Designing a minibinder against a bacterial carbonic anhydrase

The target, a bacterial carbonic anhydrase: MLENAAHDMSYPPARGPVLLLSCMDPRLLDNTAMFMNHDNLENRYDQVIFAGASLGALGGGLPEYKHWKMTFFDHLAGAIELHRIEDVYILEHRHCGAYHKIFKVAAEFDDTPEGMAAEAELHLKYAQILTGEIEDWASARGVKLCVKSFLMDMRGTVSILQMPSGSNGSNGAPKLKKKSKKVKRT

The starting binder, 63 residues long: GKEYAVVVFYDPDDDKYIVIIFEKDEDDDGDEYDTSIYILDEDELKELLKDYPGSFYLNLEKR

Predicted complex (target, then binder):
Amino acid sequence: MLENAAHDMSYPPARGPVLLLSCMDPRLLDNTAMFMNHDNLENRYDQVIFAGASLGALGGGLPEYKHWKMTFFDHLAGAIELHRIEDVYILEHRHCGAYHKIFKVAAEFDDTPEGMAAEAELHLKYAQILTGEIEDWASARGVKLCVKSFLMDMRGTVSILQMPSGSNGSNGAPKLKKKSKKVKRT
Amino acid sequence: GKEYAVVVFYDPDDDKYIVIIFEKDEDDDGDEYDTSIYILDEDELKELLKDYPGSFYLNLEKR
């Protein structure tokens, strides 16, 4: 059963308009639009744009950016009220300068597969934290939201970072990782 | 089952995909994921993803 779903299906489609959270990075504007159009969301999404995408929407964990998180959730509430969104897309991207330059998070990664893995792990971490906060926020209000997270590289390859809603809520969000690295070539 | 995330990057110089899989066994109460890294062509990637239902990638460069 599950094997057939994996090979023949992408993630479940959005049920209506989406709230898209993305980064301010201008290098990705065309690819972001093409990704949303591929998902049949042309002209069907609200946008919230923060430097650092998920990390920015979390305020970077820094007191001086706490109002960024408040602003994100105010916009989420507004998108629900105005447009009845039921889906949130979190679009992360590689080589995001905001991590280091704004939020002082170590985010310098070389171009080795291991460096790419460390970069992906960092985005997974913050996307999962924000997903959990969105789900807790929605639950406290009796609102059902489906949250999906994606990582885009600078050339437009996009991956889903998390399973669709219900697969990894706030229970067991990743923290510090014990790494067992295997590079496999076939 | 297990929790996982599959991340795919594309290297156009070699026409290969760098595939990173973060996974954790269902009965693992820890908060750390095992990480596996593969360098695959597209056919190998599609075969690997049969083991990871719900994973997704889109390569806009090759669309």

The binder's first two strands rest on the target helix spanning P113 to L124. Its third strand pairs with target K182 and K184 and its fourth with V158 and I160, while binder F56 and L60 flank target F35.

All structures and binding effects here are computed, not observed. Each design is compared with the template, the best binder so far.

1. Binder D31 touches target K175, L40 grazes target T186, K50 has no steady contact, and L60 lies against target N31, M34, F35 and G156. How does a design with D31W, L40Q, K50N and L60H compare with the template?

Prediction: It falls far short, and no reliable pose emerges. Polar histidine may suit L60's largely greasy site poorly, but any of the four mutations could be responsible.

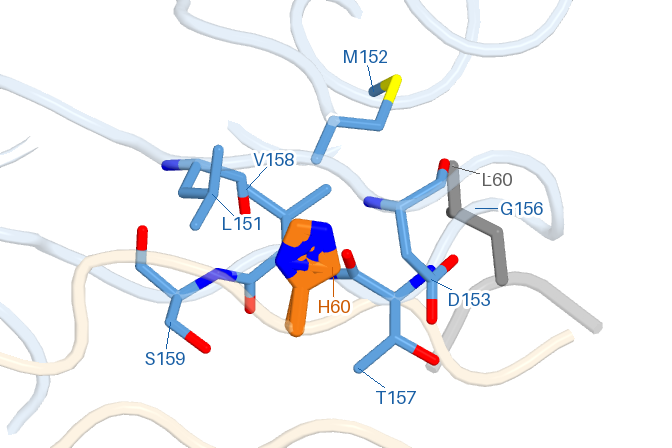
L60H, laid onto the earlier pose, near target G156 to V158, with the old side chain gray, the new one orange and target residues blue. Here and below, any dashes link polar atoms that lie close in one sampled model; the text goes by what most predictions agree on, which may be fewer bonds.

2. Binder K24 makes no lasting contact, and I39 pairs its backbone with target K184. What is the expected effect of K24A with I39L?

Prediction: Little change in binding, so the template stays. L39 bonds through its backbone to target T186 instead, perhaps an even trade.

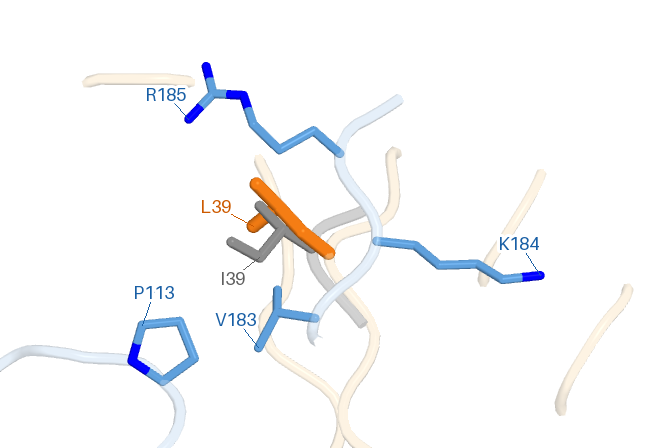
I39L beside target P113, V183, K184 and R185.

3. Four binder residues make only glancing contacts: E3 with target S167, Y10 with D153 and T157, Y33 with Q128, P174 and K177, and S55 with I160. Do E3Q, Y10S, Y33E and S55V make the binder stick better?

Prediction: No, binding stays roughly level. Binder S10 hydrogen-bonds to target D153 and T157, and E33 pairs with the target backbone at K177 and K179. Repulsion between E33 and target E121 may offset these gains.

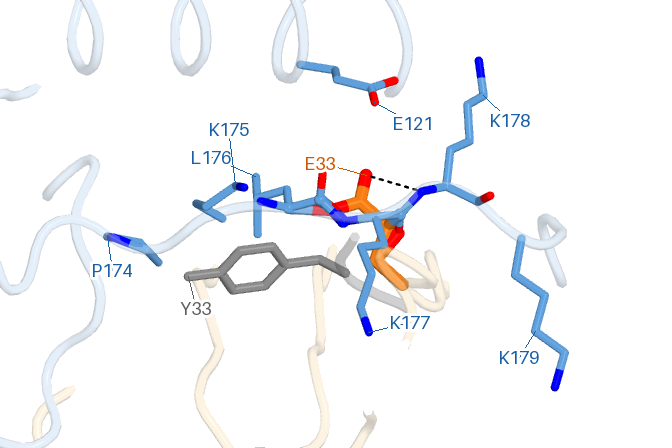
Y33E near target E121, L176, K177 and K179.

4. Binder T35 brushes target A117 and S180 to K182, while L60 sits on target N31, M34, F35 and G156. How does T35E with L60K compare?

Prediction: It binds less well. K60 hydrogen-bonds to target N31 but loses F35 and the backbone bond to G156, and binder E35 approaches the like-charged target E121. Either could explain the drop.

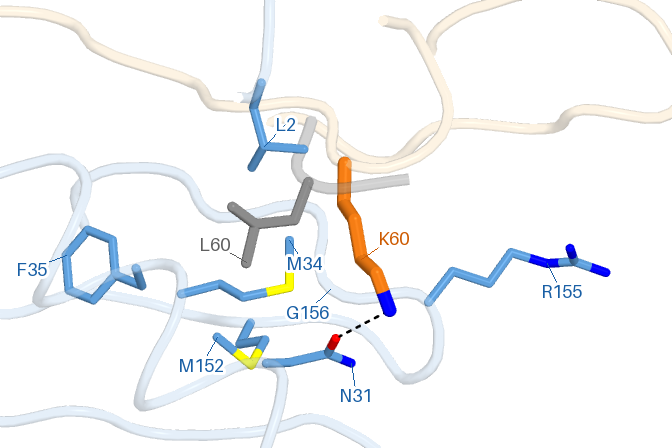
L60K among target N31, M34, F35 and G156.

5. Binder I37 rests on target P113, E114 and A117 and pairs with K182 and K184; binder G54 skims target I160. What should I37M with G54Y do?

Prediction: Have essentially no effect. Flexible, nonpolar M37 keeps those contacts and extends along target K181 to V183, apparently without benefit. Y54 stays peripheral.

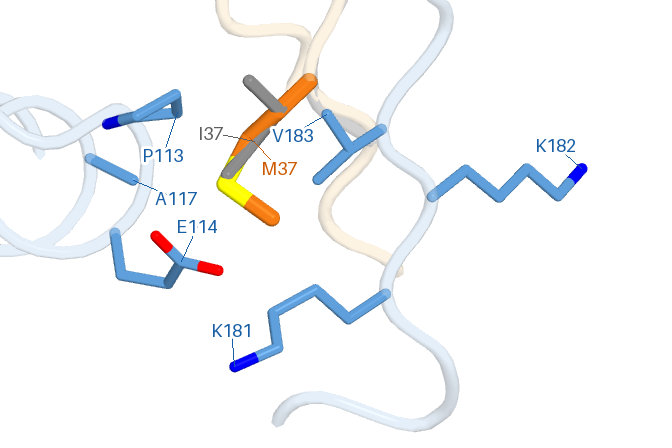
I37M between target P113, A117 and V183.

6. Binder F22 covers target A120, E121 and L124, whereas K50 has no regular partner. Does F22L with K50R strengthen binding?

Prediction: No, it stays about the same. The pose shifts and L22 loses target A120 but keeps E121 and L124, suggesting that a smaller hydrophobic group suffices.

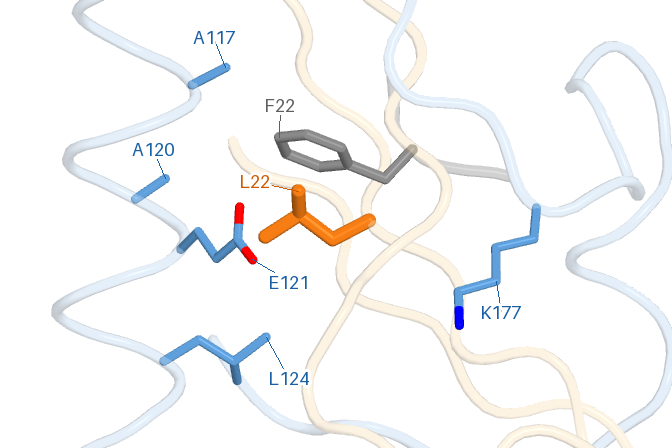
F22L facing target A120, E121 and L124.

7. Binder I18 contacts target P113 and M116. Binder F56 nestles among target S10, Y11, F35, S159 and I160. How does I18T with F56W compare?

Prediction: It outperforms the template and replaces it. In a shifted pose, W56 trades target S10 for M9, F150 and V158, while T18 keeps only M116. The larger ring plausibly fills this hydrophobic pocket better, though neither mutation is tested alone.

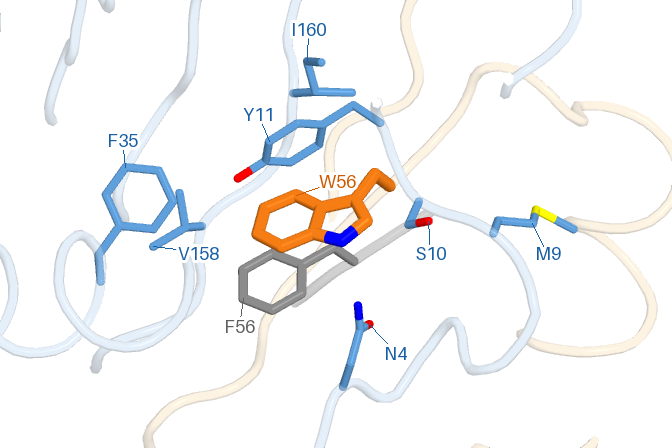
F56W among target M9, Y11, F35, V158 and I160.

8. Binder D27 has no stable contact, and S55 just reaches target I160. What is expected of D27N with S55F?

Prediction: Weaker binding. F55 only grazes target H7 and M9, and N27 finds no partner. Poorly buried bulk or the lost negative charge may matter, but the contacts give no clear answer.

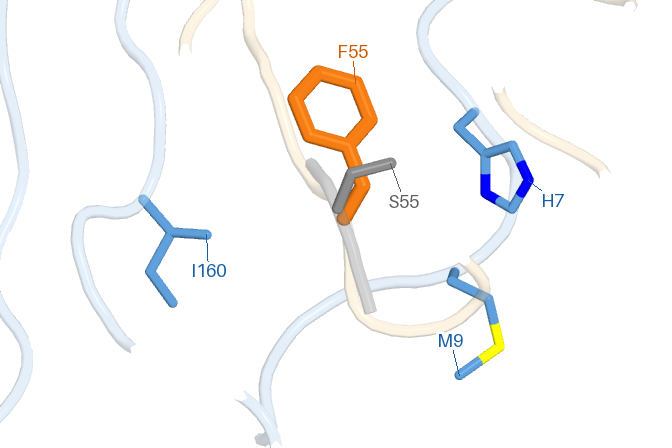
S55F near target H7, M9 and I160.

9. Binder A5 touches target L124, G54 brushes target I160, and Y4 and G30 lack steady contacts. Do Y4F, A5I, G30E and G54H help?

Prediction: No, binding hardly moves. I5 adds target L161 and Q162, and H54 meets P164. The pose shifts and binder V7 swaps target A120 for S159, so the packing may simply be redistributed.

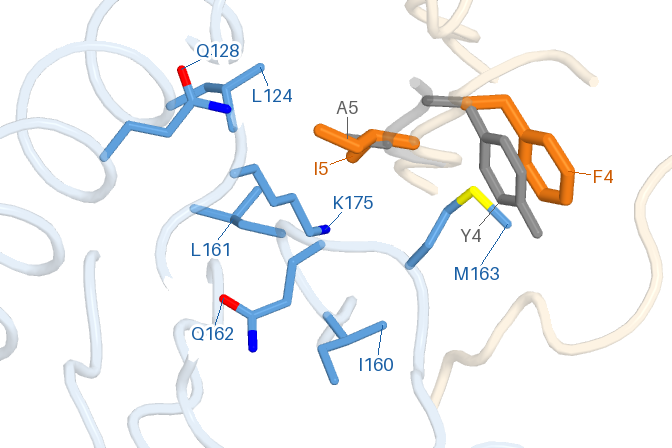
A5I and Y4F near target L124, L161, Q162 and M163.

10. Binder V7 lies on target A120, and I37 on target P113, E114 and A117; Y17 and E42 have no lasting partners. How does the combination V7I, Y17A, I37Y and E42R compare?

Prediction: It falls short. Y37 hydrogen-bonds to target E114 but leaves A117, I7 adds target S159 and L161, and R42 reaches target M1 and L2. The pose shifts, costing binder A5 and F9 a contact each. Tyrosine may be too bulky where methionine fits.

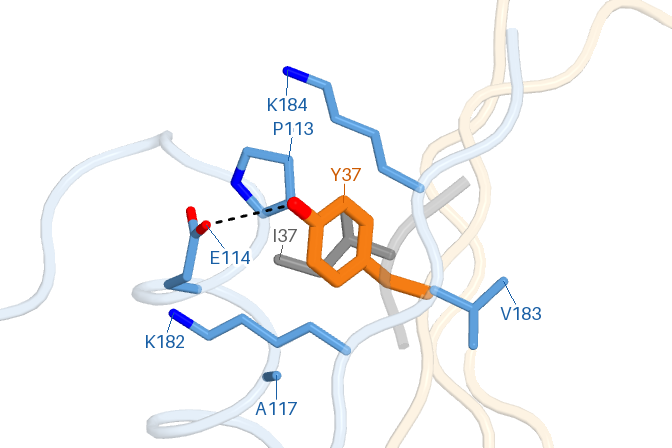
I37Y beside target P113, E114, A117 and K182.

11. Binder E3 makes no steady contact, and Y57 leans on target S159. What is the expected effect of E3K with Y57F?

Prediction: Enhanced binding, making this the template. The pose shifts, K3 meets target M163, and F57 adds target L2 and N4. Binder Y17, E42 and K46 also gather around L2. Removing the hydroxyl may favor this nonpolar packing, although the charge reversal could contribute too.

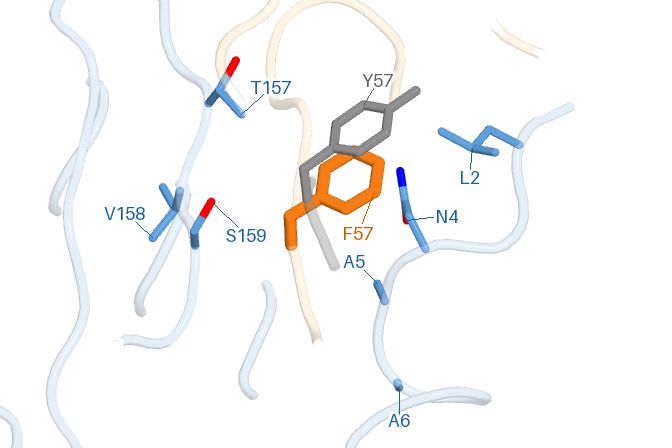
Y57F near target L2, N4 and S159.

12. Binder Y38 grazes target K181, and S55 now has no regular contact. Does Y38E with S55R make the binder stick better?

Prediction: No, binding becomes much worse. R55 bonds to the backbone of target Q162 and touches P164, but E38 finds no partner, and binder Y17, E42 and K46 leave target L2 as the pose shifts. As with phenylalanine, a large residue at 55 may be disruptive.

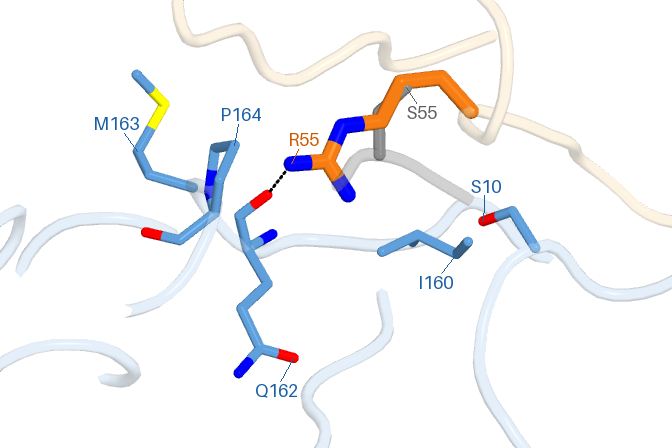
S55R near target Q162, M163 and P164.

13. Binder Y4 skims target Q162 to P164, K46 rests on target L2, K62 brushes target M1, and E44 has no steady partner. How do Y4L, E44H, K46M and K62F together compare?

Prediction: They bind less well. H44 reaches target T186 and F62 target R155, but M46 loses L2. In the shifted pose, binder K3 and Y33 both leave target M163, a loss that may outweigh the gains.

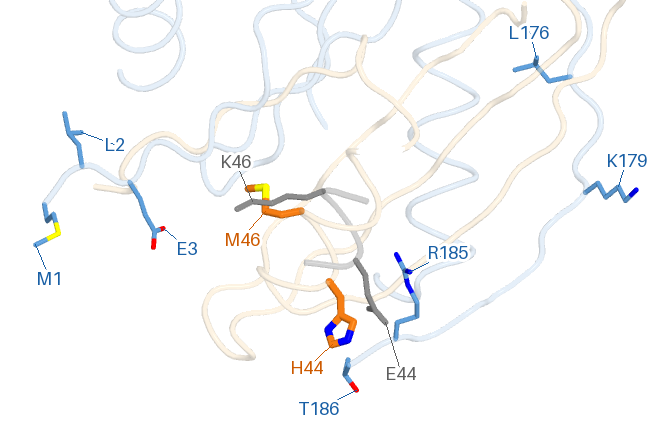
E44H and K46M with target L2, R185 and T186.

14. Binder K3 contacts target M163, and E42 contacts target L2. What should K3H with E42M do?

Prediction: Diminish binding. H3 moves to target S165 and M42 to target E3, while binder Y17 and K46 release L2. New backbone bonds to target K182 and K184 apparently fail to compensate.

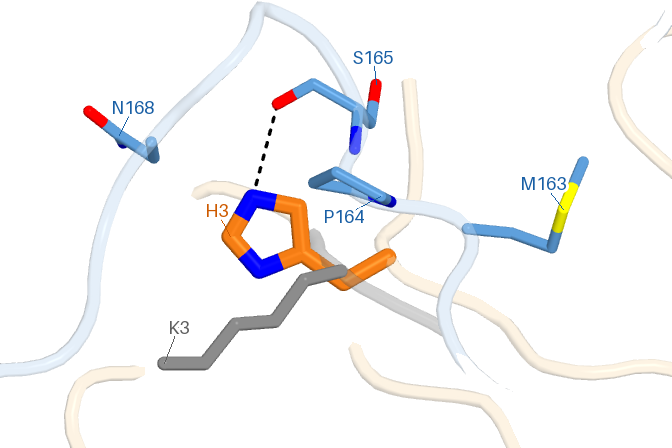
K3H near target M163, P164 and S165.

15. Binder L58 touches target H38 and pairs with V158; binder N59 skims target G156 and T157. Does L58Y with N59E improve binding?

Prediction: No, it weakens it greatly. Y58 keeps its contacts and adds target F35, while E59 stays marginal. The pose shifts, breaking binder D11's salt bridge with target R155 and K3's contact with target M163. The ring may crowd this strand, though the new charge could also be at fault.

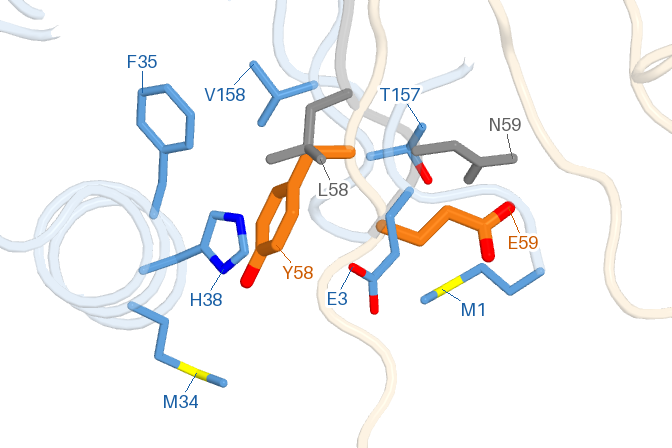
L58Y and N59E near target F35, H38, T157 and V158.

16. Binder A5 sits on target L124, while D31, S36 and E61 lightly touch target E121, V183 and R155, respectively. How does a design with A5V, D31Y, S36T and E61G compare?

Prediction: It outperforms the template and takes its place. V5 adds target L161 and M163, Y31 lies across target K125, Q128 and I129, and T36 meets target K184. Binder Y17 and E42 lose target L2. Broader hydrophobic coverage may help, but A5I and D31W bring no gain in their own combinations, so credit is uncertain.

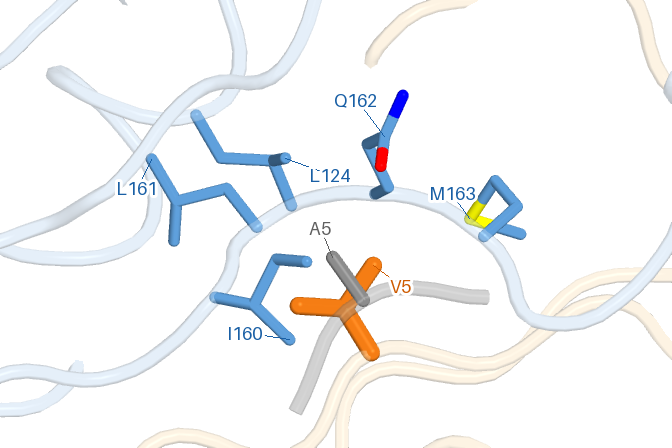
A5V facing target L124, L161 and M163.

17. Binder Y33 now touches target L124 and M163 and hydrogen-bonds to E121 and Q128; binder E44 bonds to target T186. What is expected of Y33H with E44D?

Prediction: Weaker binding. H33 loses target L124 and Q128, and D44 switches to target S180. The pose shifts, and binder D28, D34 and T35 lose bonds along target K179 to K182. Tyrosine's reach may matter in this template, although Y33E is tolerated in design 3.

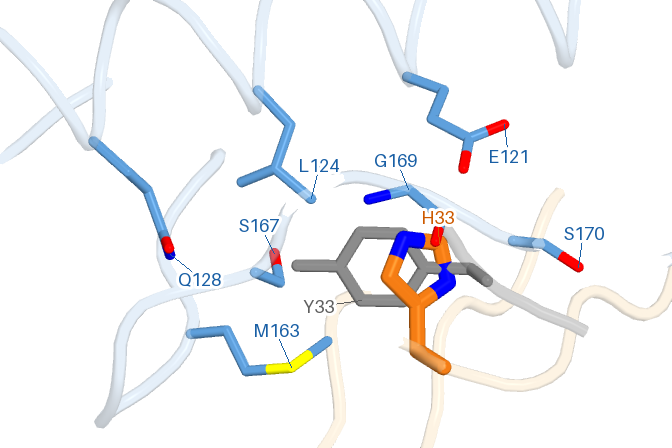
Y33H near target E121, L124, Q128 and M163.

18. Binder D29 has no lasting contact, and E44 hydrogen-bonds to target T186. Does D29E with E44F tighten binding?

Prediction: No, it stays about level, and the template stands. E29 finds no partner and F44 merely grazes T186, suggesting that the hydrogen bond is dispensable.

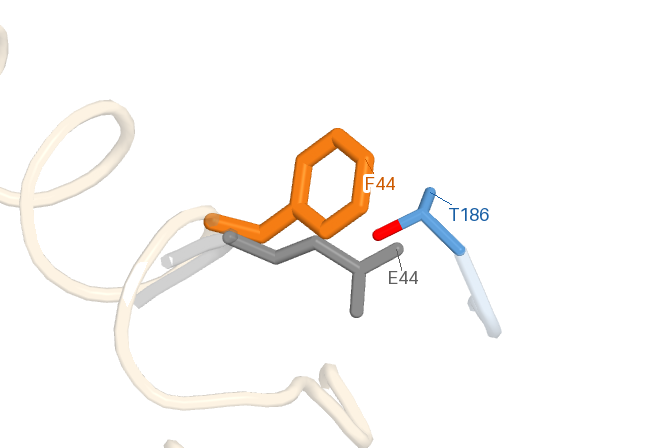
E44F beside target T186.

The best design comes from design 16 and carries E3K, A5V, I18T, D31Y, S36T, F56W, Y57F and E61G. It is predicted to bind far better than the starting binder, with a confidently modelled interface.

Its sequence: GKKYVVVVFYDPDDDKYTVIIFEKDEDDDGYEYDTTIYILDEDELKELLKDYPGSWFLNLGKR

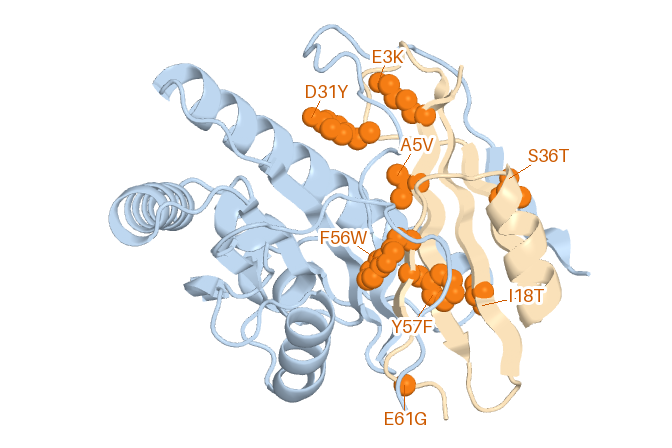
The final complex, with the target pale blue, the binder pale orange and side chains that differ from the start as orange spheres.

What does this target want from a binder? The predictions favor backbone pairing along two edges: binder 35 to 39 with target S180 to K184, and binder 56 to 60 with target G156 to I160. On the second edge, they favor tryptophan at 56 for the pocket of target Y11, F35 and F150, phenylalanine at 57, and leucine at 58 and 60.

Against the target helix, they favor nonpolar binder residues: valine at 5, phenylalanine at 9, phenylalanine or leucine at 22, and isoleucine or methionine at 37. Tyrosines at 31 and 33 cover the region around target Q128. At the rim, binder K3 meets target M163, and aspartates form salt bridges with target R155, K175 and K179.

The predictions argue against large residues at binder 55, tyrosine at 37 or 58, and polar residues at 60, and extra contacts alone often bring no gain. Because every design combines mutations, each of these preferences remains an inference.